# Reading a Binder Against a Flavodoxin-like Domain, Change by Change

## The site and the starting design

The site on this target poses a mixed chemical problem. Its floor is greasy, built from strand residues rich in methionine, valine and phenylalanine, while its rim is crowded with lysines, arginines and glutamates. A binder must bury oily side chains in the middle, satisfy charges at the edge, and meet the exposed backbone of nearby loops. The target is a flavodoxin-like domain-containing protein from Bilateria, and proteins of this fold commonly bind a flavin cofactor.

Nothing here was tested at the bench: the structures and the effects on binding all came from computer models.

Target sequence: MKSGSRNMIVFYGSQTGTAEEFAARLAKEATRYGMKAMVADPEECEMEDLPKLQEIENSLAVFCVATYGEGDPTDNAQEFFEWLNGGDADLSGLRYAVFGLGNKTYEHYNKVGIELDAKLEQLGAERVFELGIGDDDEK

Starting design, a minibinder: DEDEDEEEDEDEEIFRRLVRRPRWVDDDDDDDDDDDDDDDDDGSPNWLFLRAMLILAALILNGGFDDAEIARLRRQMAYYWRFYRRNR

Predicted complex (target, then binder):
Amino acid sequence: MKSGSRNMIVFYGSQTGTAEEFAARLAKEATRYGMKAMVADPEECEMEDLPKLQEIENSLAVFCVATYGEGDPTDNAQEFFEWLNGGDADLSGLRYAVFGLGNKTYEHYNKVGIELDAKLEQLGAERVFELGIGDDDEK
Amino acid sequence: DEDEDEEEDEDEEIFRRLVRRPRWVDDDDDDDDDDDDDDDDDGSPNWLFLRAMLILAALILNGGFDDAEIARLRRQMAYYWRFYRRNR
Repeated sequence: MKSGSRNMIVFYGSQTGTAEEFAARLAKEATRYGMKAMVADPEECEMEDLPKLQEIENSLAVFCVATYGEGDPTDNAQEFFEWLNGGDADLSGLRYAVFGLGNKTYEHYNKVGIELDAKLEQLGAERVFELGIGDDDEK
Repeated sequence: DEDEDEEEDEDEEIFRRLVRRPRWVDDDDDDDDDDDDDDDDDGSPNWLFLRAMLILAALILNGGFDDAEIARLRRQMAYYWRFYRRNR
């Protein structure tokens, strides 16, 4: 394998740790395909700087987000979603993929991932892979 | 001296502004980095999807592959994607 580029960041929205575990393993597996990734808690990031990733020509933002409670973002993703939904950010040039996690038995199964995927596209971002819908009961 | 500055320094600055303590999940390469955790053999639909996504992203974004590697990765992605659709 040729040396990998530091181009990928995996944000997780996690309440019980499941999405965080998926994000961590995803980042580790990325090295098998020549990409170097970091895992980031959006609550500990300056998410208002997310649009600047477009300046990195081969960058990818992956969002691994759970739906919690009554269809809400997890606690650690709340401020990010408030920023995303309340602003008029321009995400043109940002490349992204969303993997949602939820529980099929709940009315709001994967609502957060579905809404994030749509909102990012609405703000101009480029979807590089179709929205993933995961059931967190299936391991 | 900015044009000879490495663009990767500017890229790294972007990551540092975005993430307070950036830590790359690293390939420092232990020679024996074949860990068995990747051998969760259930073919979980979640991981079939995620691996197909990773391969496509690499093919789009990482230009370091030669033609044989591209062909291999395309076959591997098709394998994961086919099983994902069958187990969905």

In the starting model, the binder's helix 1 set I14, F15 and L18 against target residues such as L53 and I56. A long loop followed, with W24 lying against the target's K36, A37 and M38. Helix 2 ran through the center, where L50, M53 and L54 met the target's F22, L26 and V62. Helix 3 added W81, beside the target's F129 and E130. Each variant below was compared with the working design, meaning the best one so far.

## The outer face of helix 2, helix 3 and the nearby loops

The first variant was R51T + Y80S. On helix 2, R51 formed a salt bridge with the target's E29, though it also sat near the like-charged R25. On helix 3, Y80 only grazed the target's Y33. Now, when it came to R51T + Y80S, binding to the target was predicted to get worse, so the working design stayed as it was. T51 merely brushed Y33, and S80 touched nothing lasting. Loss of the salt bridge may have contributed, but the two changes were not separated.

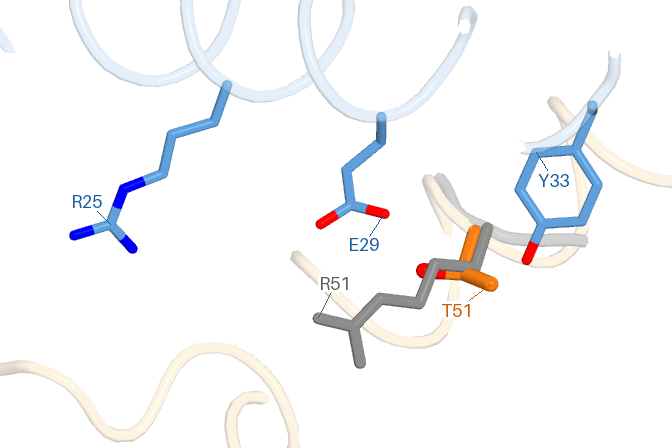
Close-up of R51T with the target's R25, E29 and Y33; the old side chain is gray, the new one orange and the target's residues blue. Only one of the repeated predictions is pictured each time, with dashes for its possible hydrogen bonds; the text counts only contacts that most of the models share.

Next came D38E + Y80R. D38, in the long loop, lay at the margin of the target's R25, and Y80 again had only its light touch on Y33. Predicted engagement of the target by the D38E + Y80R variant waned, and the working design was kept. Neither new side chain settled against the target, and W81 lost its contact with the target's E130. The contacts do not show which change was responsible.

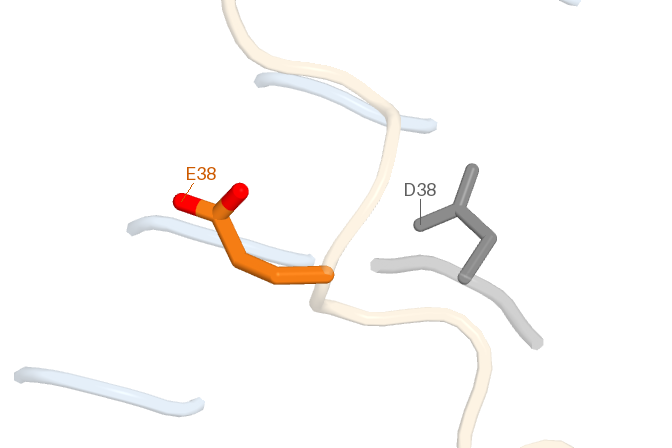
Close-up of D38E, with the old binder laid onto the new pose; no target residue is close enough to be drawn.

D38K then altered the same loop position alone, swapping a negative charge for a positive one near the target's R25. Annotation for the binder: D38K was predicted to make it bind the target no differently, and it was not carried forward. K38 made no lasting contact, which suggests that this side chain sat too far out for its charge to matter much.

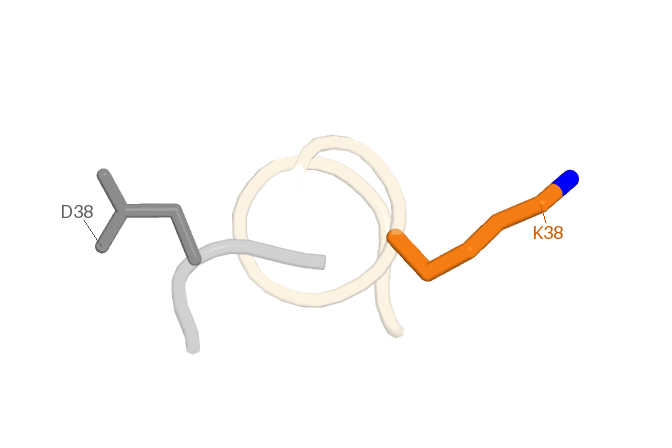
Close-up of D38K, with the old binder laid onto the new pose; no target residue is close enough to be drawn.

F65E changed the loop between helices 2 and 3, where F65 rested on the target's Y33. From what the model said, F65E likely diminished binding, and the working design was retained. E65 found no partner on the target. A charged side chain probably could not replace the ring's greasy contact with Y33.

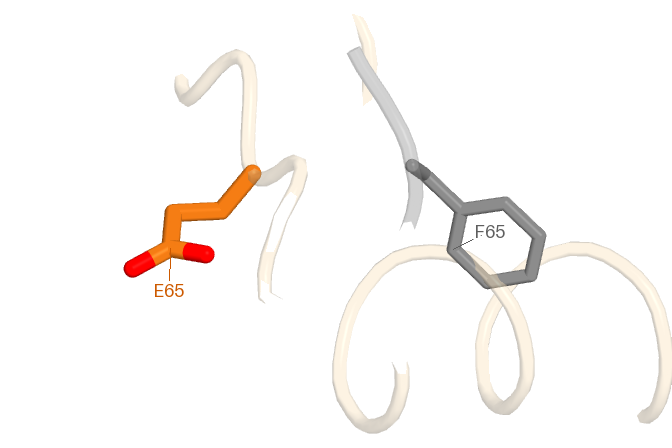
Close-up of F65E, with the old binder laid onto the new pose; no target residue is close enough to be drawn.

## The long loop and helix 1

D27P was made in the long loop, where D27 touched the target's T31 and formed a salt bridge with its K36. As a result of D27P, predicted affinity held, and the change was not adopted. P27 kept the contact with T31 but, having no charge, lost the salt bridge. Elsewhere, the binder's D41 formed a salt bridge with the target's R25, and N62 hydrogen-bonded to the backbone of Y33. These gains may have offset the loss.

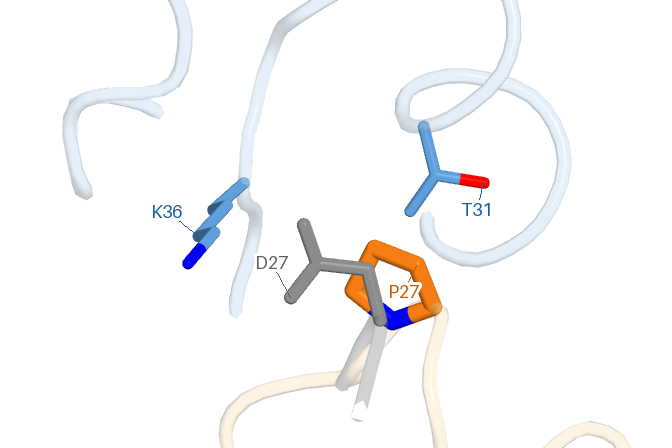
Close-up of D27P with the target's T31 and K36.

D37E lengthened an acidic side chain in the same loop. D37 had no lasting contact with the target. Now, when it came to D37E, predicted binding to the target stayed where it was, and so did the working design. E37 came just within reach of the target's R32, and D41 again paired with R25. At such an exposed edge, a little more charge attraction probably counted for little.

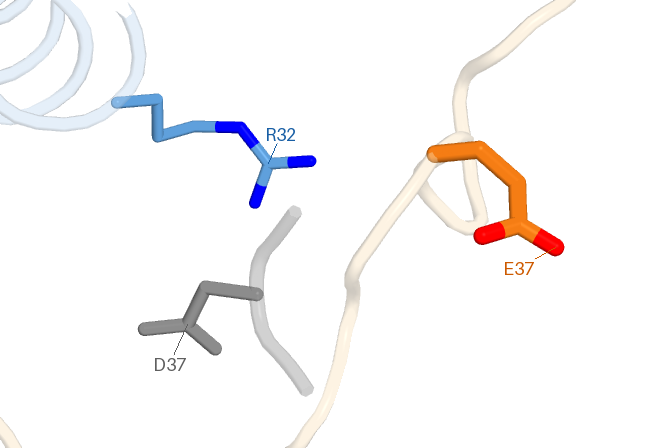
Close-up of D37E, with the old binder laid onto the new pose and the target's R32 drawn.

I14Q + G64A joined a helix 1 change to one in the loop after helix 2. I14 lay against the target's K52, L53, E55 and I56, whereas G64 touched nothing. Predicted engagement of the target by the I14Q + G64A variant waned, and neither change was kept. Q14 held on only to I56, and A64 still made no contact. W24 also lost R6, and L61 lost L60. A polar amide probably suited this greasy patch less well than isoleucine, though G64A was never tested apart.

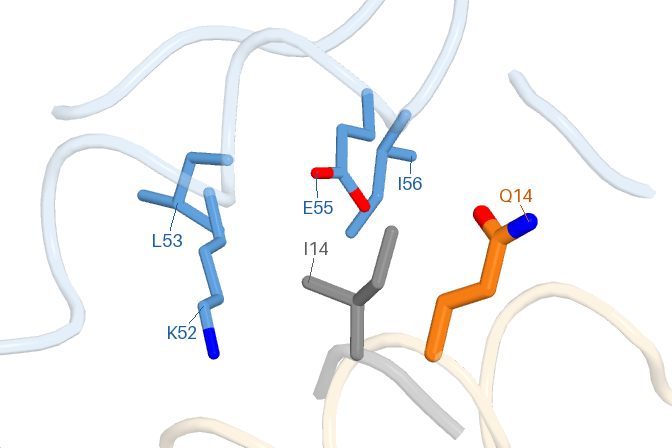
Close-up of I14Q with the target's K52, L53, E55 and I56.

## The start of helix 2 and the central contacts

S44G lay in the loop just before helix 2, where S44 came only lightly near the target's K139. Annotation for the binder: S44G was predicted to make it bind the target better, and it became part of the working design. G44 itself still only skimmed K139. The gains were next door, where N46 packed against K139 and formed a backbone-to-backbone hydrogen bond with it, and farther off, where N62 bonded to the backbone of Y33. Losing a side chain may have let the chain settle more closely here.

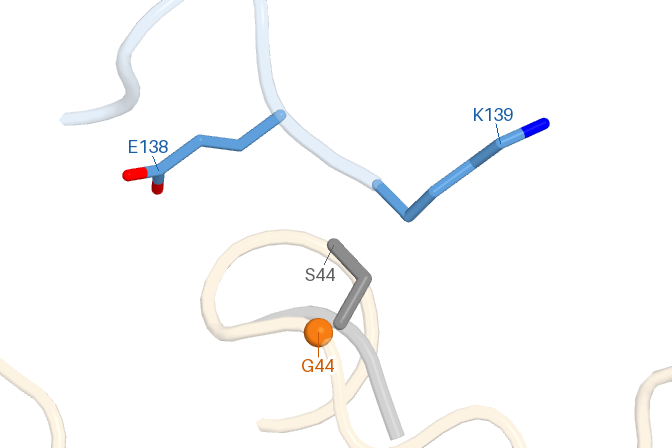
Close-up of S44G with the target's E138 and K139.

A52K placed a long, charged side chain on helix 2, where the binder's A52 just reached the target's F129. From what the model said, A52K likely diminished binding, so A52 stayed. K52 of the binder did lie against F129, but W81 lost E130 and N62 lost its hydrogen bond to the backbone of Y33. A positive charge probably gained little beside a greasy ring.

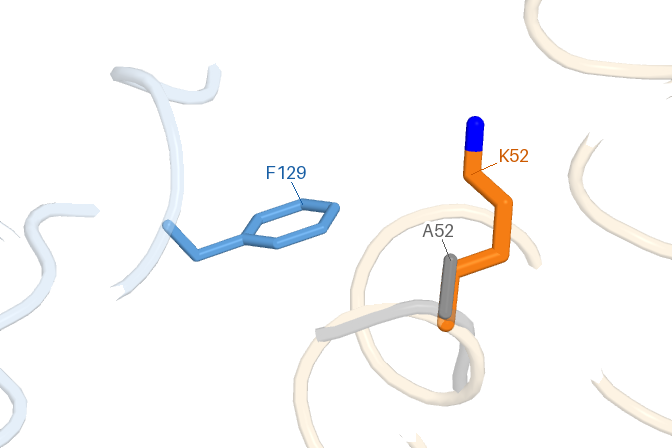
Close-up of A52K with the target's F129.

L73Y changed helix 3, where L73 rested on the target's Y33. As a result of L73Y, predicted affinity decreased, and the working design kept its leucine. Y73 no longer made a lasting contact. W81 lost F129 and N62 lost its bond to the backbone of G34, although M77 reached F129 and R88 formed a salt bridge with E138. The larger, more polar side chain apparently found no good place in this setting.

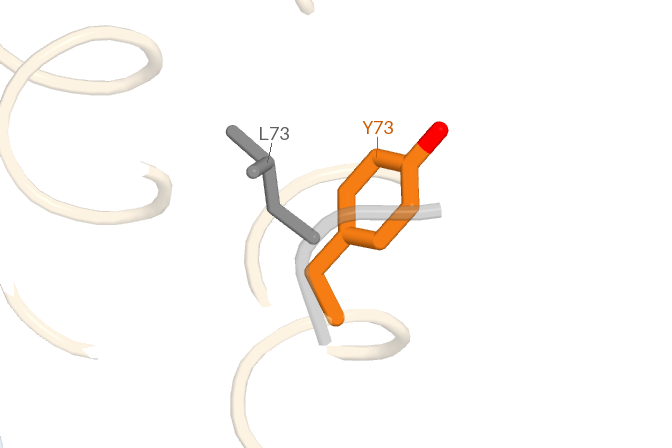
Close-up of L73Y, with the old binder laid onto the new pose; no target residue is close enough to be drawn.

L54F + A57L enlarged two side chains on helix 2. L54 sat among the target's M8, L26, E29, A30 and Y33, and A57 touched M35. Now, when it came to L54F + A57L, binding to the target was predicted to get much worse, and both changes were dropped. F54 kept all of L54's neighbors, while L57 left M35 for L60 and F129. N46 lost F99 and K139, and W47 lost F22. Extra bulk may have disturbed the fit, but the pair cannot be untangled.

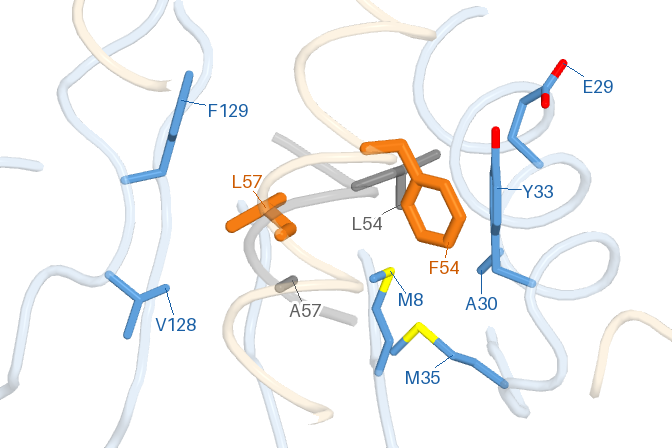
Close-up of L54F + A57L with the target's M8, E29, A30, Y33, M35, V128 and F129.

N46M changed the first turn of helix 2. N46 packed against the target's F22, F99 and K139, its side chain hydrogen-bonded to the backbone of D135 and E138, and its backbone bonded to that of K139. Predicted engagement of the target by the N46M variant waned sharply, and N46 remained. M46 touched F22, F99, L101 and G134, but those hydrogen bonds were gone. Methionine's greasy side chain could not replace the polar role of asparagine, which probably explains much of the loss.

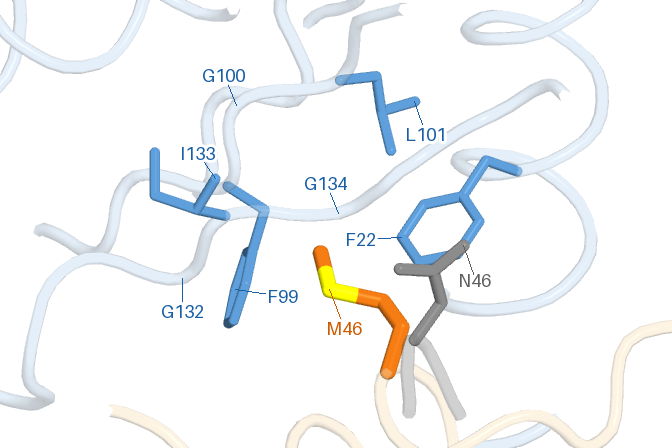
Close-up of N46M with the target's F22, F99, G100, L101, G132, I133 and G134.

## Helix 2 and helix 3 together, and the loop between them

L56Y + L73Y returned to position 73 with a partner on helix 2. L56 touched the target's F129, and L73 touched Y33. Annotation for the binder: L56Y + L73Y was predicted to make it bind the target better, and both tyrosines entered the working design. Y56 reached V128 as well as F129. Y73 stayed against Y33, and its side chain hydrogen-bonded to the backbone of R32. Since L73Y alone had fared worse, the benefit seems to depend on L56Y being present; whether L56Y would suffice alone was not tested.

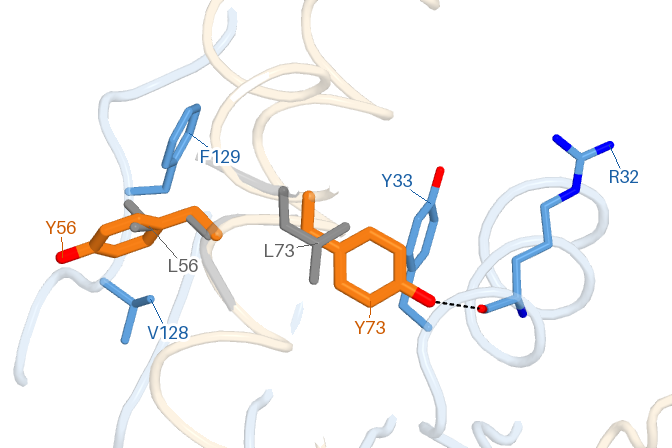
Close-up of L56Y + L73Y with the target's R32, Y33, V128 and F129.

G44Q put a larger, polar side chain just before helix 2, where G44 only skirted the target's K139. From what the model said, G44Q likely diminished binding, and glycine stayed. Q44 actually gained contact with K139, so contact alone does not explain the result. Along with the earlier S44G, it suggests that small size matters here.

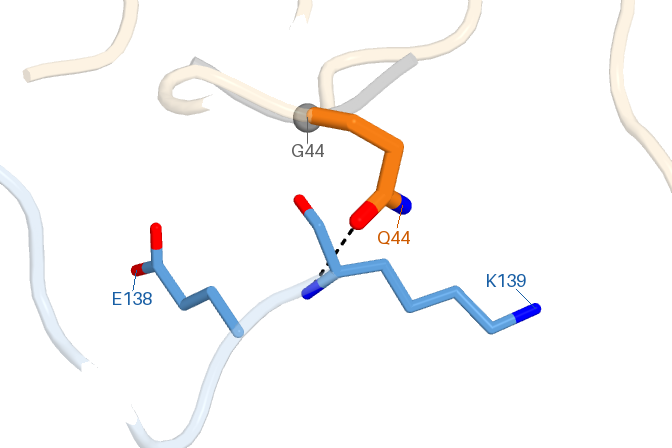
Close-up of G44Q with the target's E138 and K139.

D33E lengthened another acidic side chain in the long loop, at a position with no lasting target contact. As a result of D33E, predicted affinity held, and the working design did not change. E33 also stayed clear of the target, and although L18 lost F11, the charge was the same and remained remote from the interface.

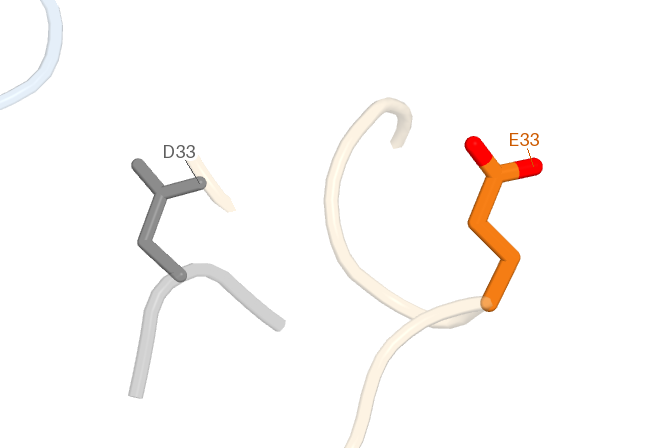
Close-up of D33E, with the old binder laid onto the new pose; no target residue is close enough to be drawn.

L61M sat at the end of helix 2, where L61 touched the target's N58 and L60. Now, when it came to L61M, predicted binding to the target got worse, and leucine was kept. M61 held L60, lost N58, and reached N7 and M35. Y84 gained a hydrogen bond to the backbone of I133, but I14 lost L53 and L18 lost F11. These mixed shifts do not clearly explain the outcome.

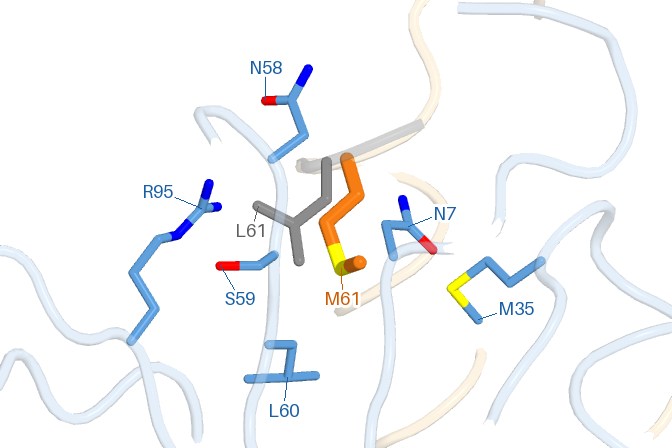
Close-up of L61M with the target's N7, M35, N58, S59, L60 and R95.

P45D + L54Y changed helix 2 at two places. P45 lay against the target's E138, and L54 filled its greasy pocket beside M8, L26, A30 and Y33, with E29 at its edge. Predicted engagement of the target by the P45D + L54Y variant waned severely, and the working design was left alone. The model could not place this binder reliably, so its new contacts cannot be read, nor can the loss be assigned to either change.

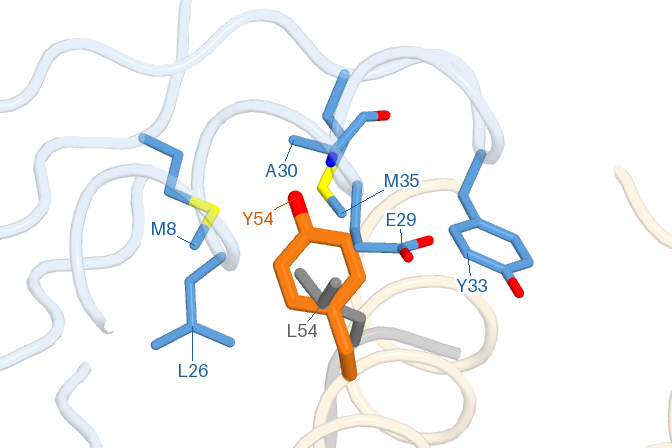
Close-up of L54Y with the target's M8, L26, E29, A30, Y33 and M35.

N62L changed the loop just after helix 2. N62's side chain hydrogen-bonded to the backbone of the target's Y33 and G34, and it also packed against G34. Annotation for the binder: N62L was predicted to make it bind the target better, and it joined the working design. L62 gave up the hydrogen bonds but lay against G34 and M35, while Y84 bonded to the backbone of I133. L18 lost F11 and W47 lost F22. Greasy contact with M35 probably helped to outweigh these losses.

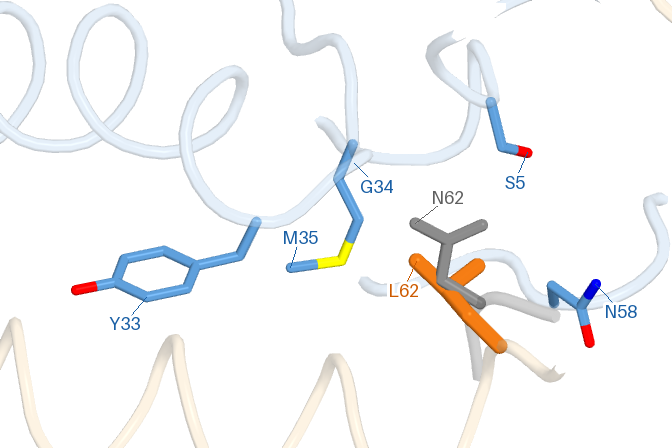
Close-up of N62L with the target's S5, Y33, G34, M35 and N58.

## The assembled interface

The final working design was the best overall, with S44G, L56Y, L73Y and N62L together. Its predicted binding was far better than that of the starting design, and its modelled interface was confident.

Final design: DEDEDEEEDEDEEIFRRLVRRPRWVDDDDDDDDDDDDDDDDDGGPNWLFLRAMLIYAALILLGGFDDAEIARYRRQMAYYWRFYRRNR

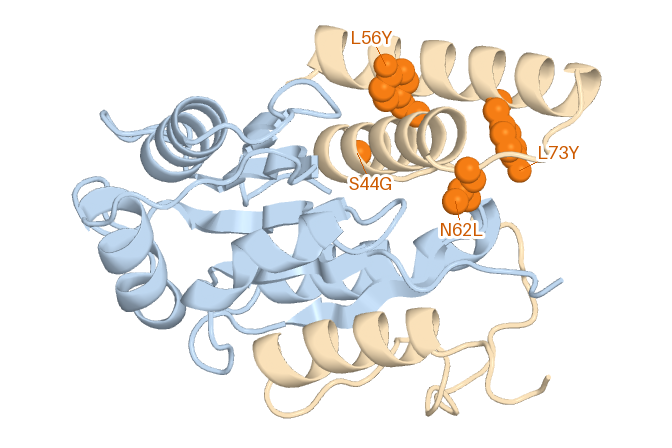
The whole final complex, with the target in pale blue, the binder in pale orange, and the side chains that differ from the start as orange spheres.

## What this target wants from a binder

The predictions favor a greasy core with a few well-placed polar contacts. On helix 2, L54 fills the pocket around the target's L26 and Y33; both aromatic replacements fared far worse, though each came with another change. Position 61 favored leucine over methionine, and position 52 favored small alanine over charged lysine. On helix 1, position 14 appears to want a greasy side chain, with some doubt because I14Q was also paired.

At the start of helix 2, the predictions favor asparagine at position 46, where it can hydrogen-bond to the target's backbone, and glycine at position 44, ahead of serine or glutamine. Around the target's Y33 and M35, they favor phenylalanine over glutamate at position 65 and leucine over asparagine at position 62. Tyrosines at 56 and 73 worked as a pair, but tyrosine at 73 alone did not.

The acidic loop was more forgiving: single changes at positions 27, 33, 37 and 38 had little predicted effect. Positions 45, 51 and 80 remain unresolved, because they changed only in pairs. Overall, the predictions advise against putting charge where a greasy contact is needed, giving up N46's hydrogen bonds, or assuming that more contact always means better binding.